Improving a nanobody design against a putative DNA-binding protein

The target is a putative DNA-binding protein of the MmcQ/YjbR family, from the Bacteroidota/Chlorobiota group.

Target sequence: MSVEEIQNICRQLPTVTEDIKWGHDLVFSVGEKMFCVVGLDQSPTTASFKVRDDEFEEISNSPGFKPAPYVARYKWVLIEDVNKMKKADWEKYLLQSYELVKNKLPLKVRK

Starting nanobody, numbered sequentially rather than by an antibody scheme: EVQLVESGGGVVQPGGSLRLSCVASRITYEIPMMAWYRQTPGNQRDWLATIFSDDTTSYADSVKGRFTVSRDNAKNTVYLQMNSLRPEDTALYYCRDDVEAYWGQGTLVTVSS

Predicted structure:
Amino acid sequence: MSVEEIQNICRQLPTVTEDIKWGHDLVFSVGEKMFCVVGLDQSPTTASFKVRDDEFEEISNSPGFKPAPYVARYKWVLIEDVNKMKKADWEKYLLQSYELVKNKLPLKVRK
Amino acid sequence: EVQLVESGGGVVQPGGSLRLSCVASRITYEIPMMAWYRQTPGNQRDWLATIFSDDTTSYADSVKGRFTVSRDNAKNTVYLQMNSLRPEDTALYYCRDDVEAYWGQGTLVTVSS
Repeated sequence: MSVEEIQNICRQLPTVTEDIKWGHDLVFSVGEKMFCVVGLDQSPTTASFKVRDDEFEEISNSPGFKPAPYVARYKWVLIEDVNKMKKADWEKYLLQSYELVKNKLPLKVRK
Repeated sequence: EVQLVESGGGVVQPGGSLRLSCVASRITYEIPMMAWYRQTPGNQRDWLATIFSDDTTSYADSVKGRFTVSRDNAKNTVYLQMNSLRPEDTALYYCRDDVEAYWGQGTLVTVSS
């Protein structure tokens, strides 16, 4: 899974913006709230995203995953190598993270 | 919902220094990513610096070496120390919770002789 493929998945979602933040991270947002962070300065490339409360413990303790730094309290996980997950799973988790974040926005900014 | 209030803006001569403060209220936890932005009329808000909950910092190239972000958790306050100020640093300065996307009201900094 490449950074470009992650970009293509996120760009298919309504009203997504993308930015470089903190000088080196590629961040995808909906309603100004981030839902996916790609560690471009990491080797191998890492990514973080929000998961459901009921799956956080299992996913974050799975091989190749950990609780995301700084934002684990918001149920974010980090994948240590973006190549360790298949495209179909990326499509599932990125859509899920987007929806989890979008559903917490004020109604006036939701689609 | 968190409330962020900036202060410390004012008028200063080129080469001068100013310290901005951002006080966070209505919170029960340490905000993990606090950032400073600035905006000139007609332009988007530009990111300047972020301080993370582990005291790691990151800076935009335009301010690196001149600006320093820090915090005092006992006061729920994040600071921006601005040194060697230039006329192009004139802007409205905002703090922001970078996770939840909450903004302060802004404090004006004017650098002029």

All structures and binding changes here are computed predictions, not laboratory measurements.

1. What happens when F52I replaces an aromatic ring in the binder's CDR2 with a branched side chain? Result: The edit is predicted to impair binding, and the starting design remains the parent sequence. Phe52 lies against target Trp22 and Tyr70, whereas Ile52 makes no lasting contact. Binder Ser58 also loses its hydrogen bond to the Trp22 backbone. Hydrophobicity alone seems insufficient here, perhaps because the target's rings need a broad, flat partner.

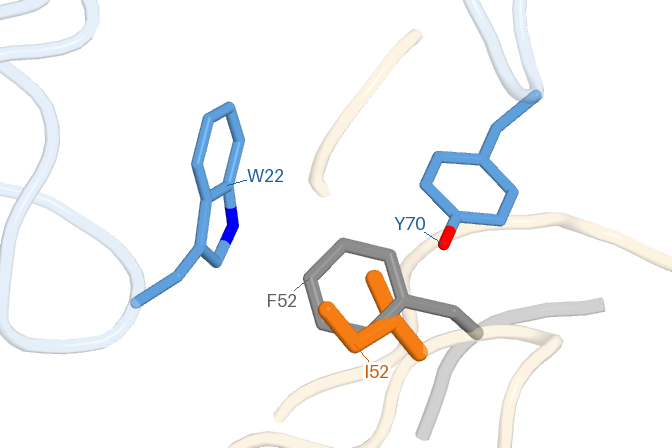
F52I is shown with the old side chain in gray, the new one in orange, and target Trp22 and Tyr70 in blue. Dashes in these pictures mark polar contacts in a single prediction; the text goes by what most predictions agree on, which may be fewer bonds.

2. What does T56K do by placing a long, positive side chain in CDR2? Result: It brings a predicted gain, and this mutant becomes the parent sequence. Threonine and lysine alike only graze target Tyr70, so the contacts do not explain the improvement.

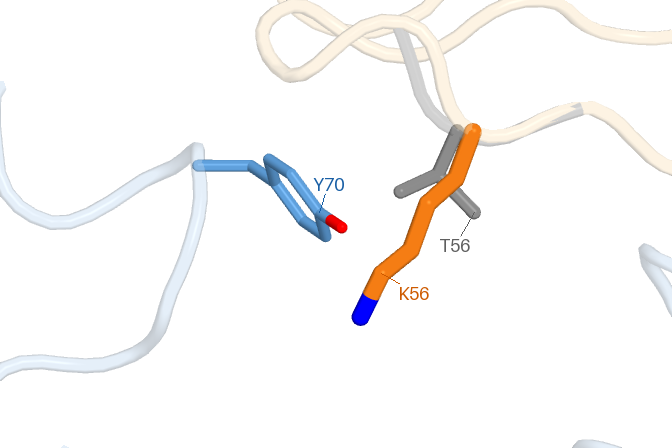
T56K is shown near target Tyr70.

3. How do the neighbouring CDR1 edits P32E and M33I fare together? Result: Predicted binding is about the same, and neither edit is kept. Binder Glu32 retains proline's contact with target Tyr70 but not with Tyr74. Ile33 still meets target Trp22 and Tyr70 but gives up Met34. New contacts elsewhere, including hydrogen bonds from the binder's Glu30 backbone to target Arg73 and from binder Glu100 to Tyr74, may offset these losses.

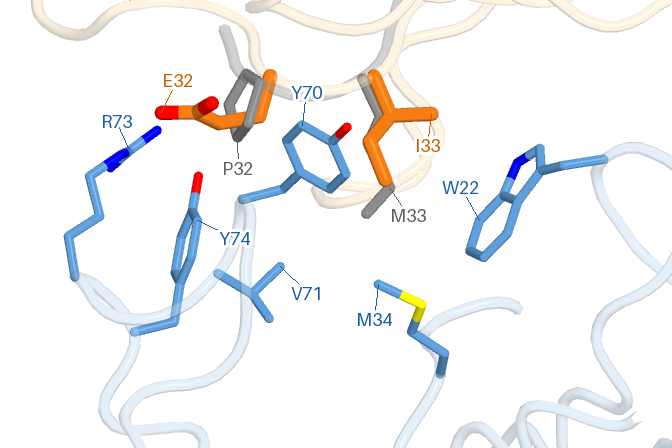
P32E and M33I appear with target Trp22, Met34, Tyr70, Arg73 and Tyr74.

4. What follows when Y29W enlarges a CDR1 ring and D98R reverses a charge in CDR3? Result: The predicted loss is large, and the parent sequence stands. In the parent, Tyr29 rests against target Arg73 and Asp98 hydrogen-bonds to target Trp22. The mutant cannot be placed reliably on the target, so its contacts are unknown. Arginine cannot accept a hydrogen bond as aspartate does, which may matter, but either edit could be responsible.

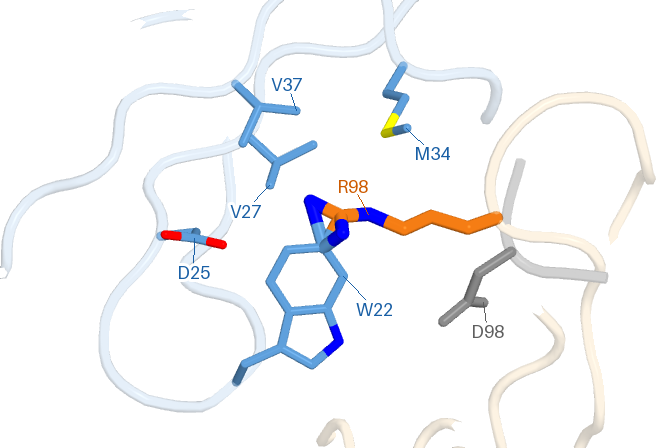
D98R is shown with target Trp22, Asp25, Val27, Met34 and Val37.

5. Does it matter if E100D shortens a CDR3 acid by one carbon? Result: The edit is predicted to impair binding and is dropped. Glu100 forms a salt bridge with target Lys33, while Asp100 only brushes Lys33 and Tyr74. Binder Val99 also loses touch with target Val71. Since the charge is unchanged, reach is the likely difference.

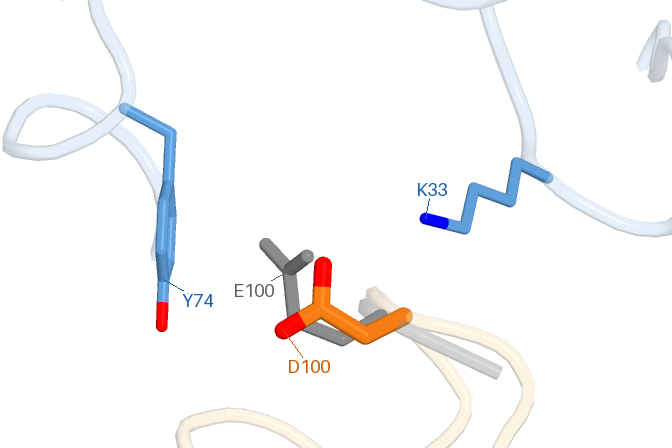
E100D appears beside target Lys33 and Tyr74.

6. What does M33I do on its own? Result: Predicted binding hardly moves, and the parent sequence keeps methionine. Binder Met33 touches target Trp22, Met34 and Tyr70, while the shorter, branched isoleucine meets only Trp22. The additional contacts of methionine apparently add little in this setting.

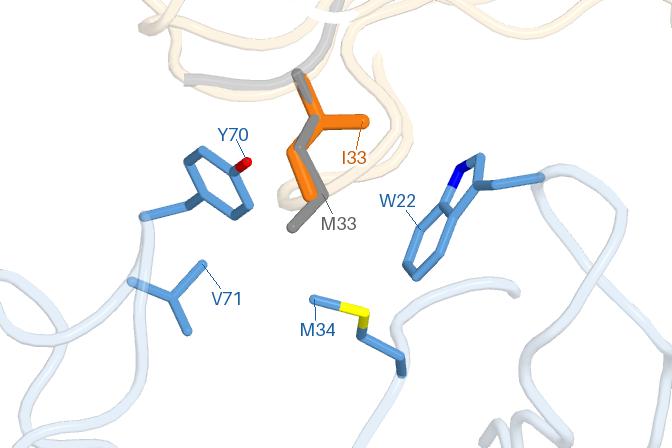
M33I is shown among target Trp22, Met34, Tyr70 and Val71.

7. What if Y29G and S53G put glycine into both CDR1 and CDR2? Result: This mutant shows a predicted loss and is set aside. The contact of Tyr29 with target Arg73 dwindles to a light touch, although the backbone of binder Glu30 gains a hydrogen bond to that arginine. Position 53 only skims target Tyr70 before and after. Either the missing ring or the greater flexibility of glycine in the loops could account for the result.

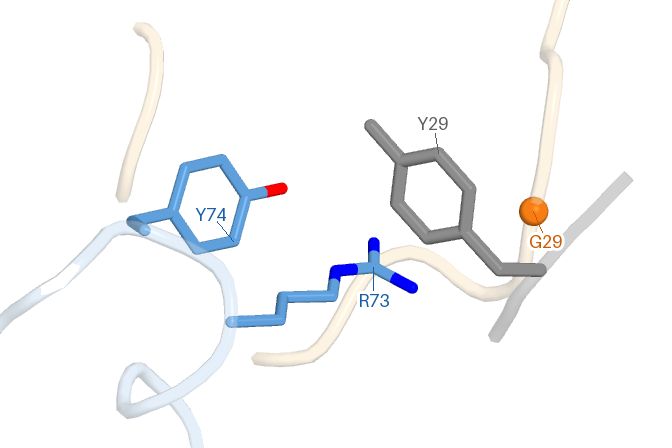
Y29G is shown with target Arg73 and Tyr74.

8. How does the binder respond to S53A in CDR2 combined with E100K in CDR3? Result: The pair is predicted to impair binding severely and is not kept. Ala53, like serine, hardly meets target Tyr70. Lys100 lies against target Tyr74, and the salt bridge that Glu100 makes with target Lys33 is gone. Swapping a lysine's acidic partner for another positive charge is the likelier cause, in line with E100D, though S53A is not tested alone.

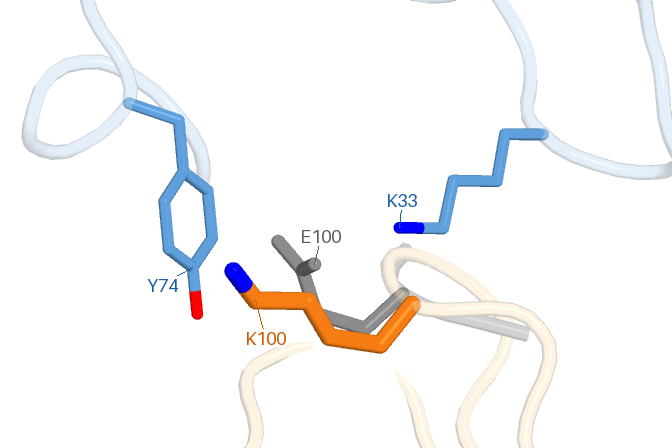
E100K appears with target Lys33 and Tyr74.

9. What comes of P32Y, which exchanges a CDR1 proline for an aromatic residue? Result: A large predicted loss leaves the parent sequence as it is. Pro32 sits against target Tyr70 and Tyr74. Tyr32 instead touches and hydrogen-bonds to target Arg73, which gains a salt bridge with binder Glu30 but loses its contact with binder Tyr29. The bulky ring may not fit where proline sits, and the new polar contacts apparently fail to compensate.

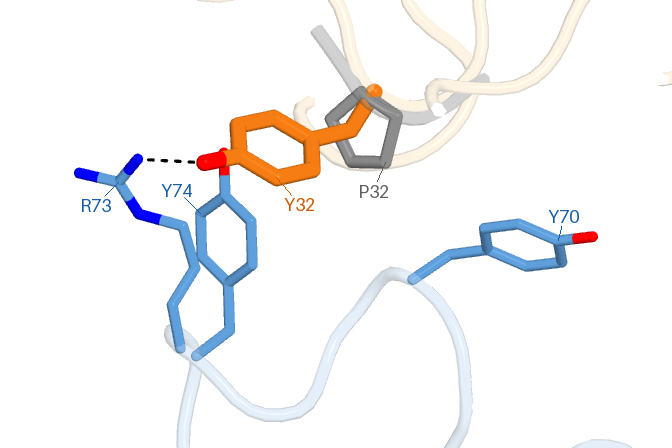
P32Y is shown with target Tyr70, Arg73 and Tyr74.

10. What happens when Y29W is paired with D54R, a charge reversal in CDR2? Result: The edits give a predicted loss and are discarded. Trp29 leans on target Arg73 much as tyrosine does. Asp54 both touches and hydrogen-bonds to target Tyr70, but Arg54 finds no stable partner, although binder Ser53 now contacts that ring. The lost interactions of Asp54 are the more visible explanation, but a cost from tryptophan cannot be excluded.

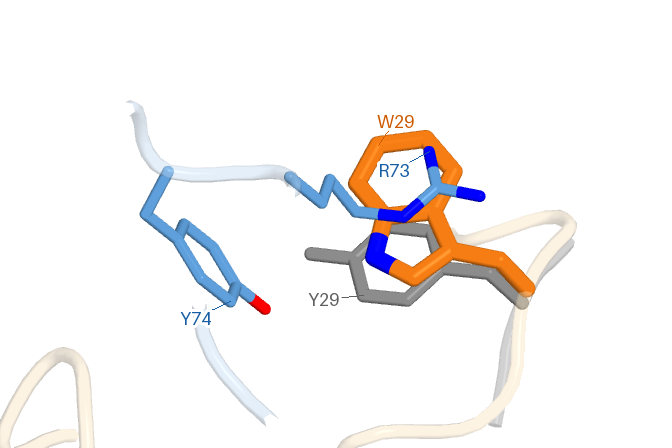
Y29W appears beside target Arg73 and Tyr74.

11. How does M33I fare alongside D98E, which lengthens a CDR3 acid? Result: Together they are predicted to improve binding, and both join T56K in the parent sequence. Ile33 again keeps only the contact with target Trp22, and binder Val99 loses target Val71. Where Asp98 hydrogen-bonds to Trp22, Glu98 lies along that ring and forms a salt bridge with target Lys21. Because M33I alone is neutral in mutant 6, the gain points to the longer reach of glutamate, at least with Ile33 present.

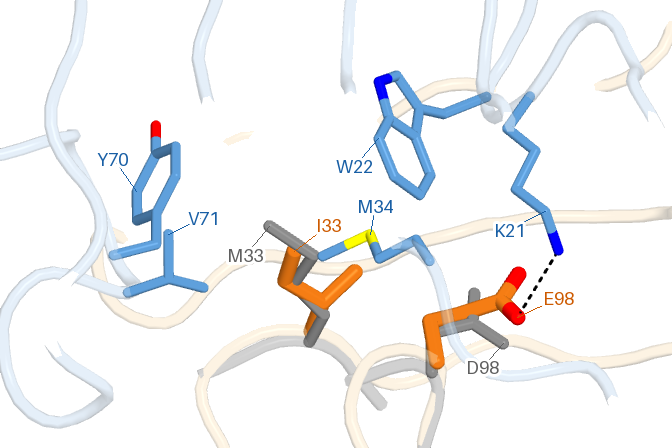
M33I and D98E are shown with target Lys21, Trp22, Met34, Tyr70 and Val71.

12. What if Y29E brings an acid into CDR1 while I33M restores methionine? Result: The outcome is a predicted loss, so Tyr29 and Ile33 stay. Glu29 keeps the contact with target Arg73 and adds a salt bridge, and the backbone of binder Glu30 hydrogen-bonds to the same arginine. Met33 regains target Met34 and Tyr70. These contacts do not explain the loss, a reminder that a busier interface need not be a better one.

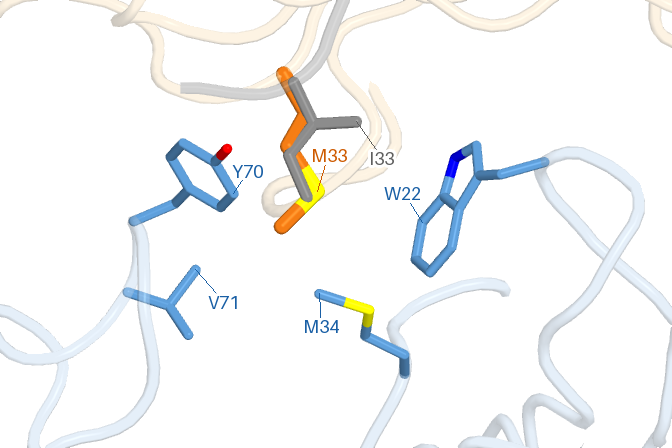
I33M appears among target Trp22, Met34, Tyr70 and Val71.

13. What is the effect of F52L, which puts leucine in place of the CDR2 phenylalanine? Result: It is predicted to impair binding greatly, and Phe52 is retained. Leucine still touches target Tyr70 but no longer meets target Trp22, and the hydrogen bond from binder Ser58 to the Trp22 backbone disappears. F52I loses those same Trp22 interactions, suggesting that the phenyl ring both covers the tryptophan and helps hold CDR2 against it.

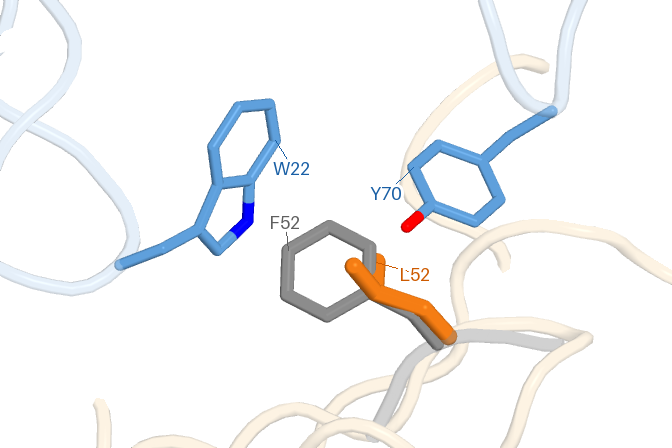
F52L is shown with target Trp22 and Tyr70.

14. What do D54L in CDR2 and A101Y in CDR3 do together? Result: They produce a large predicted loss, and neither is carried forward. In the parent sequence, Asp54 hydrogen-bonds to target Tyr70, and Ala101 sits against target Glu32 and Lys33. No trustworthy arrangement of the mutant complex emerges. Leucine cannot make the hydrogen bond and tyrosine may crowd the space around alanine, but their effects cannot be separated.

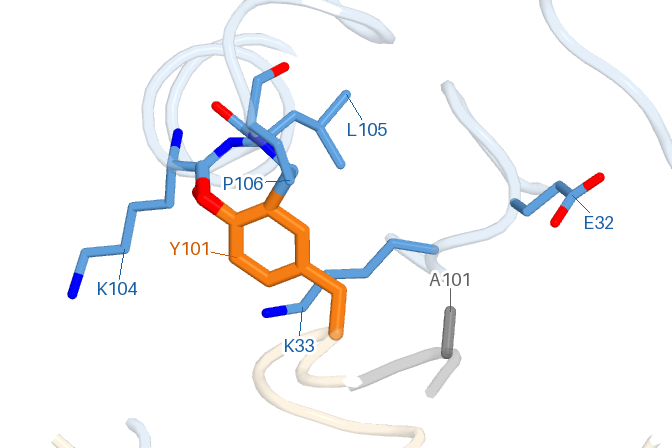
A101Y appears with target Glu32, Lys33, Lys104, Leu105 and Pro106.

15. What happens when P32E in CDR1 comes with V99Y in CDR3? Result: There is a predicted gain, and both edits enter the parent sequence. Binder Glu32 keeps proline's contact with target Tyr70 and trades Tyr74 for a salt bridge with target Arg73. Val99 touches target Met34 and Tyr74; Tyr99 also reaches Val71 and Trp76, hydrogen-bonding to the latter. Binder Ala101 loses its contact with target Lys33. Both the charge pairing and the fuller coverage of a largely hydrophobic patch plausibly help, and this mutant does not separate them.

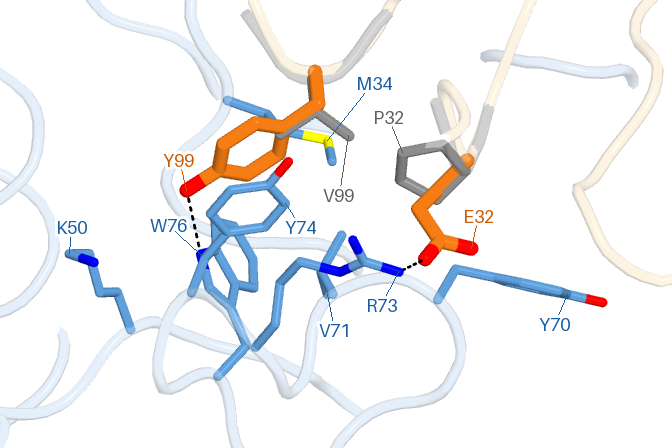
P32E and V99Y are shown with target Met34, Tyr70, Val71, Arg73, Tyr74 and Trp76.

16. How does A101V, a modest increase in size within CDR3, turn out? Result: Valine is predicted to impair binding, so alanine stays. Ala101 touches target Glu32, and Val101 adds target Lys33. However, binder Glu98 loses both its salt bridge to target Lys21 and its contact with Trp22, while binder Trp103 loses its hydrogen bond to target Glu32. The extra bulk probably nudges nearby binder residues away from their partners.

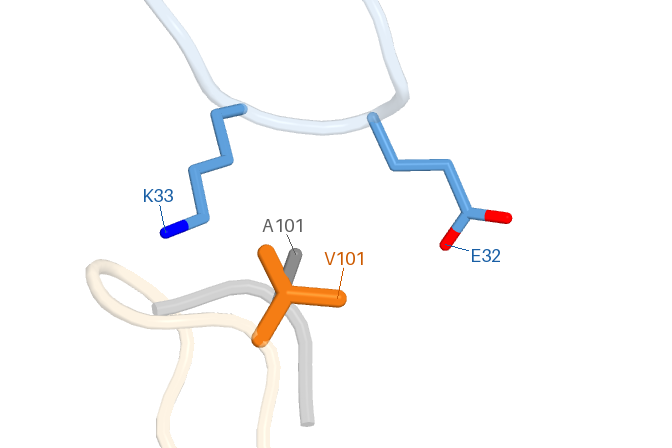
A101V appears beside target Glu32 and Lys33.

17. What does E30G do by removing an acidic side chain from CDR1? Result: Predicted binding is essentially unchanged, and the edit is not adopted. Glu30 and Gly30 each make only glancing contact with target Arg73, so this side chain seems to contribute little. The hydrogen bond from binder Trp103 to target Glu32 also disappears, with no evident cost.

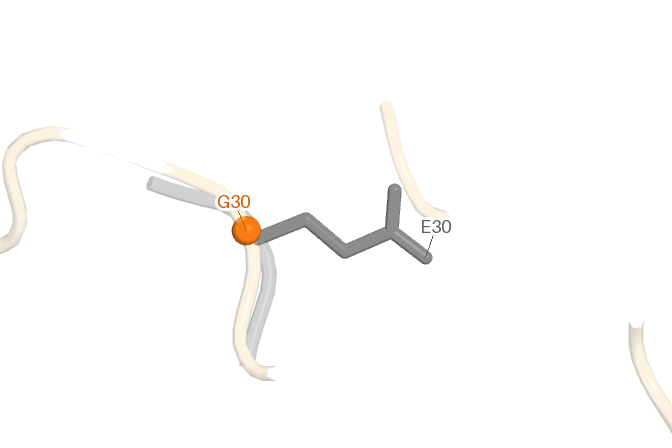
E30G is shown with no target residue close enough to be drawn.

18. What follows from making R96V and Y99Q together in CDR3? Result: The mutant suffers a large predicted loss and is rejected. Arg96, although near the positive target Lys21, forms a salt bridge with target Glu32; Val96 has no consistent contact. Gln99 keeps target Val71 and Tyr74 but loses Met34 and Trp76. The salt bridge from binder Glu32 to target Arg73 also breaks, while binder Glu100 picks up Tyr74. Each edit removes plausible support, so neither can take all the blame.

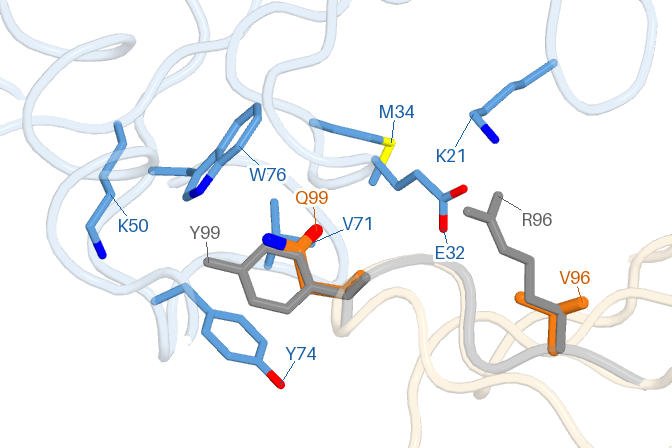
R96V and Y99Q appear with target Lys21, Glu32, Met34, Val71, Tyr74 and Trp76.

19. What if I33M and Y99V return both positions to their starting residues? Result: The pair is predicted to impair binding sharply, and the parent sequence is unchanged. Met33 adds target Met34 and Tyr70 to its Trp22 contact, but binder Glu98 loses touch with Trp22. Val99 retains target Val71 and Tyr74 while giving up Met34 and Trp76. Mutants 15 and 18 fit an important role for Tyr99, although I33M also features in the loss of mutant 12 and may share responsibility.

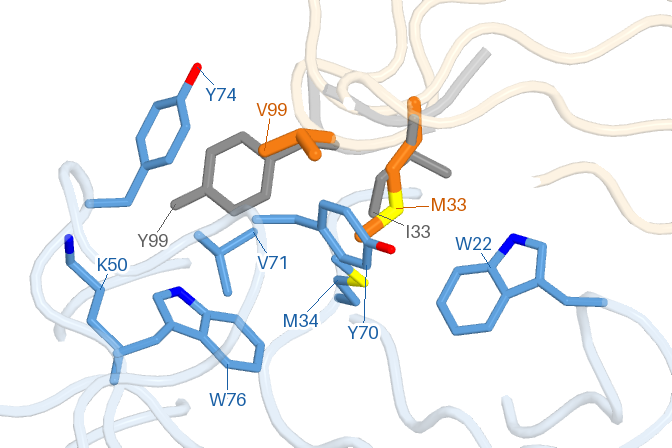
I33M and Y99V are shown with target Trp22, Met34, Tyr70, Val71, Tyr74 and Trp76.

The best design overall is mutant 15, which carries P32E, M33I, T56K, D98E and V99Y. It shows a large predicted gain over the starting nanobody, and its interface is modelled with confidence.

Final sequence: EVQLVESGGGVVQPGGSLRLSCVASRITYEIEIMAWYRQTPGNQRDWLATIFSDDKTSYADSVKGRFTVSRDNAKNTVYLQMNSLRPEDTALYYCRDEYEAYWGQGTLVTVSS

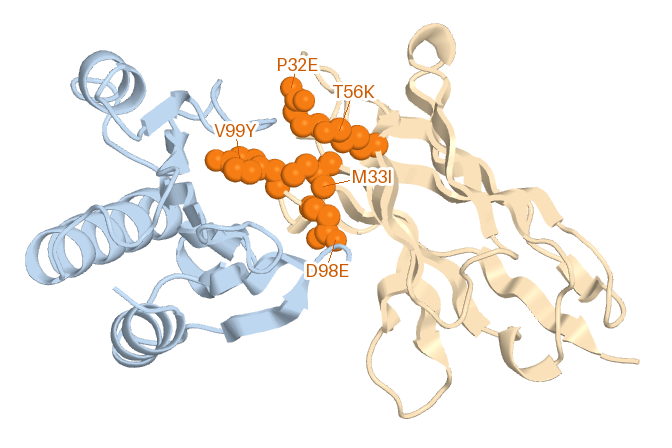
The final complex is shown with the target in pale blue, the binder in pale orange, and side chains that differ from the start as orange spheres.

What, then, does this target want from a binder? The predictions favor close coverage of its aromatic residues. Target Trp22 is met by binder Ile33, Trp47, Thr50, Phe52, Ser58 and Glu98, and target Tyr70 by binder Glu32, Phe52 and the hydrogen-bonding Asp54. Position 52 spans both rings and does better with phenylalanine than with leucine or isoleucine. At binder position 99, the favored design has a tyrosine that covers target Met34, Val71, Tyr74 and Trp76 and adds a hydrogen bond.

Around these rings, the predictions favor opposite charges with enough reach. Binder Glu98 pairs with target Lys21, binder Glu100 with target Lys33, binder Glu32 with target Arg73, and binder Arg96 with target Glu32, though much of this evidence comes from paired edits. Lys56 is favored for no reason visible in the contacts, and every mutant that replaces Tyr29 does worse, always in company with another edit.

The predictions argue against shortening the acid at binder position 100, putting tyrosine at 32, or enlarging Ala101. Mutants with a positive charge at 54, 98 or 100 also fare poorly, although each carries a second edit. An added contact does not guarantee a predicted gain, so each edit is best judged along with its effect on the rest of the interface.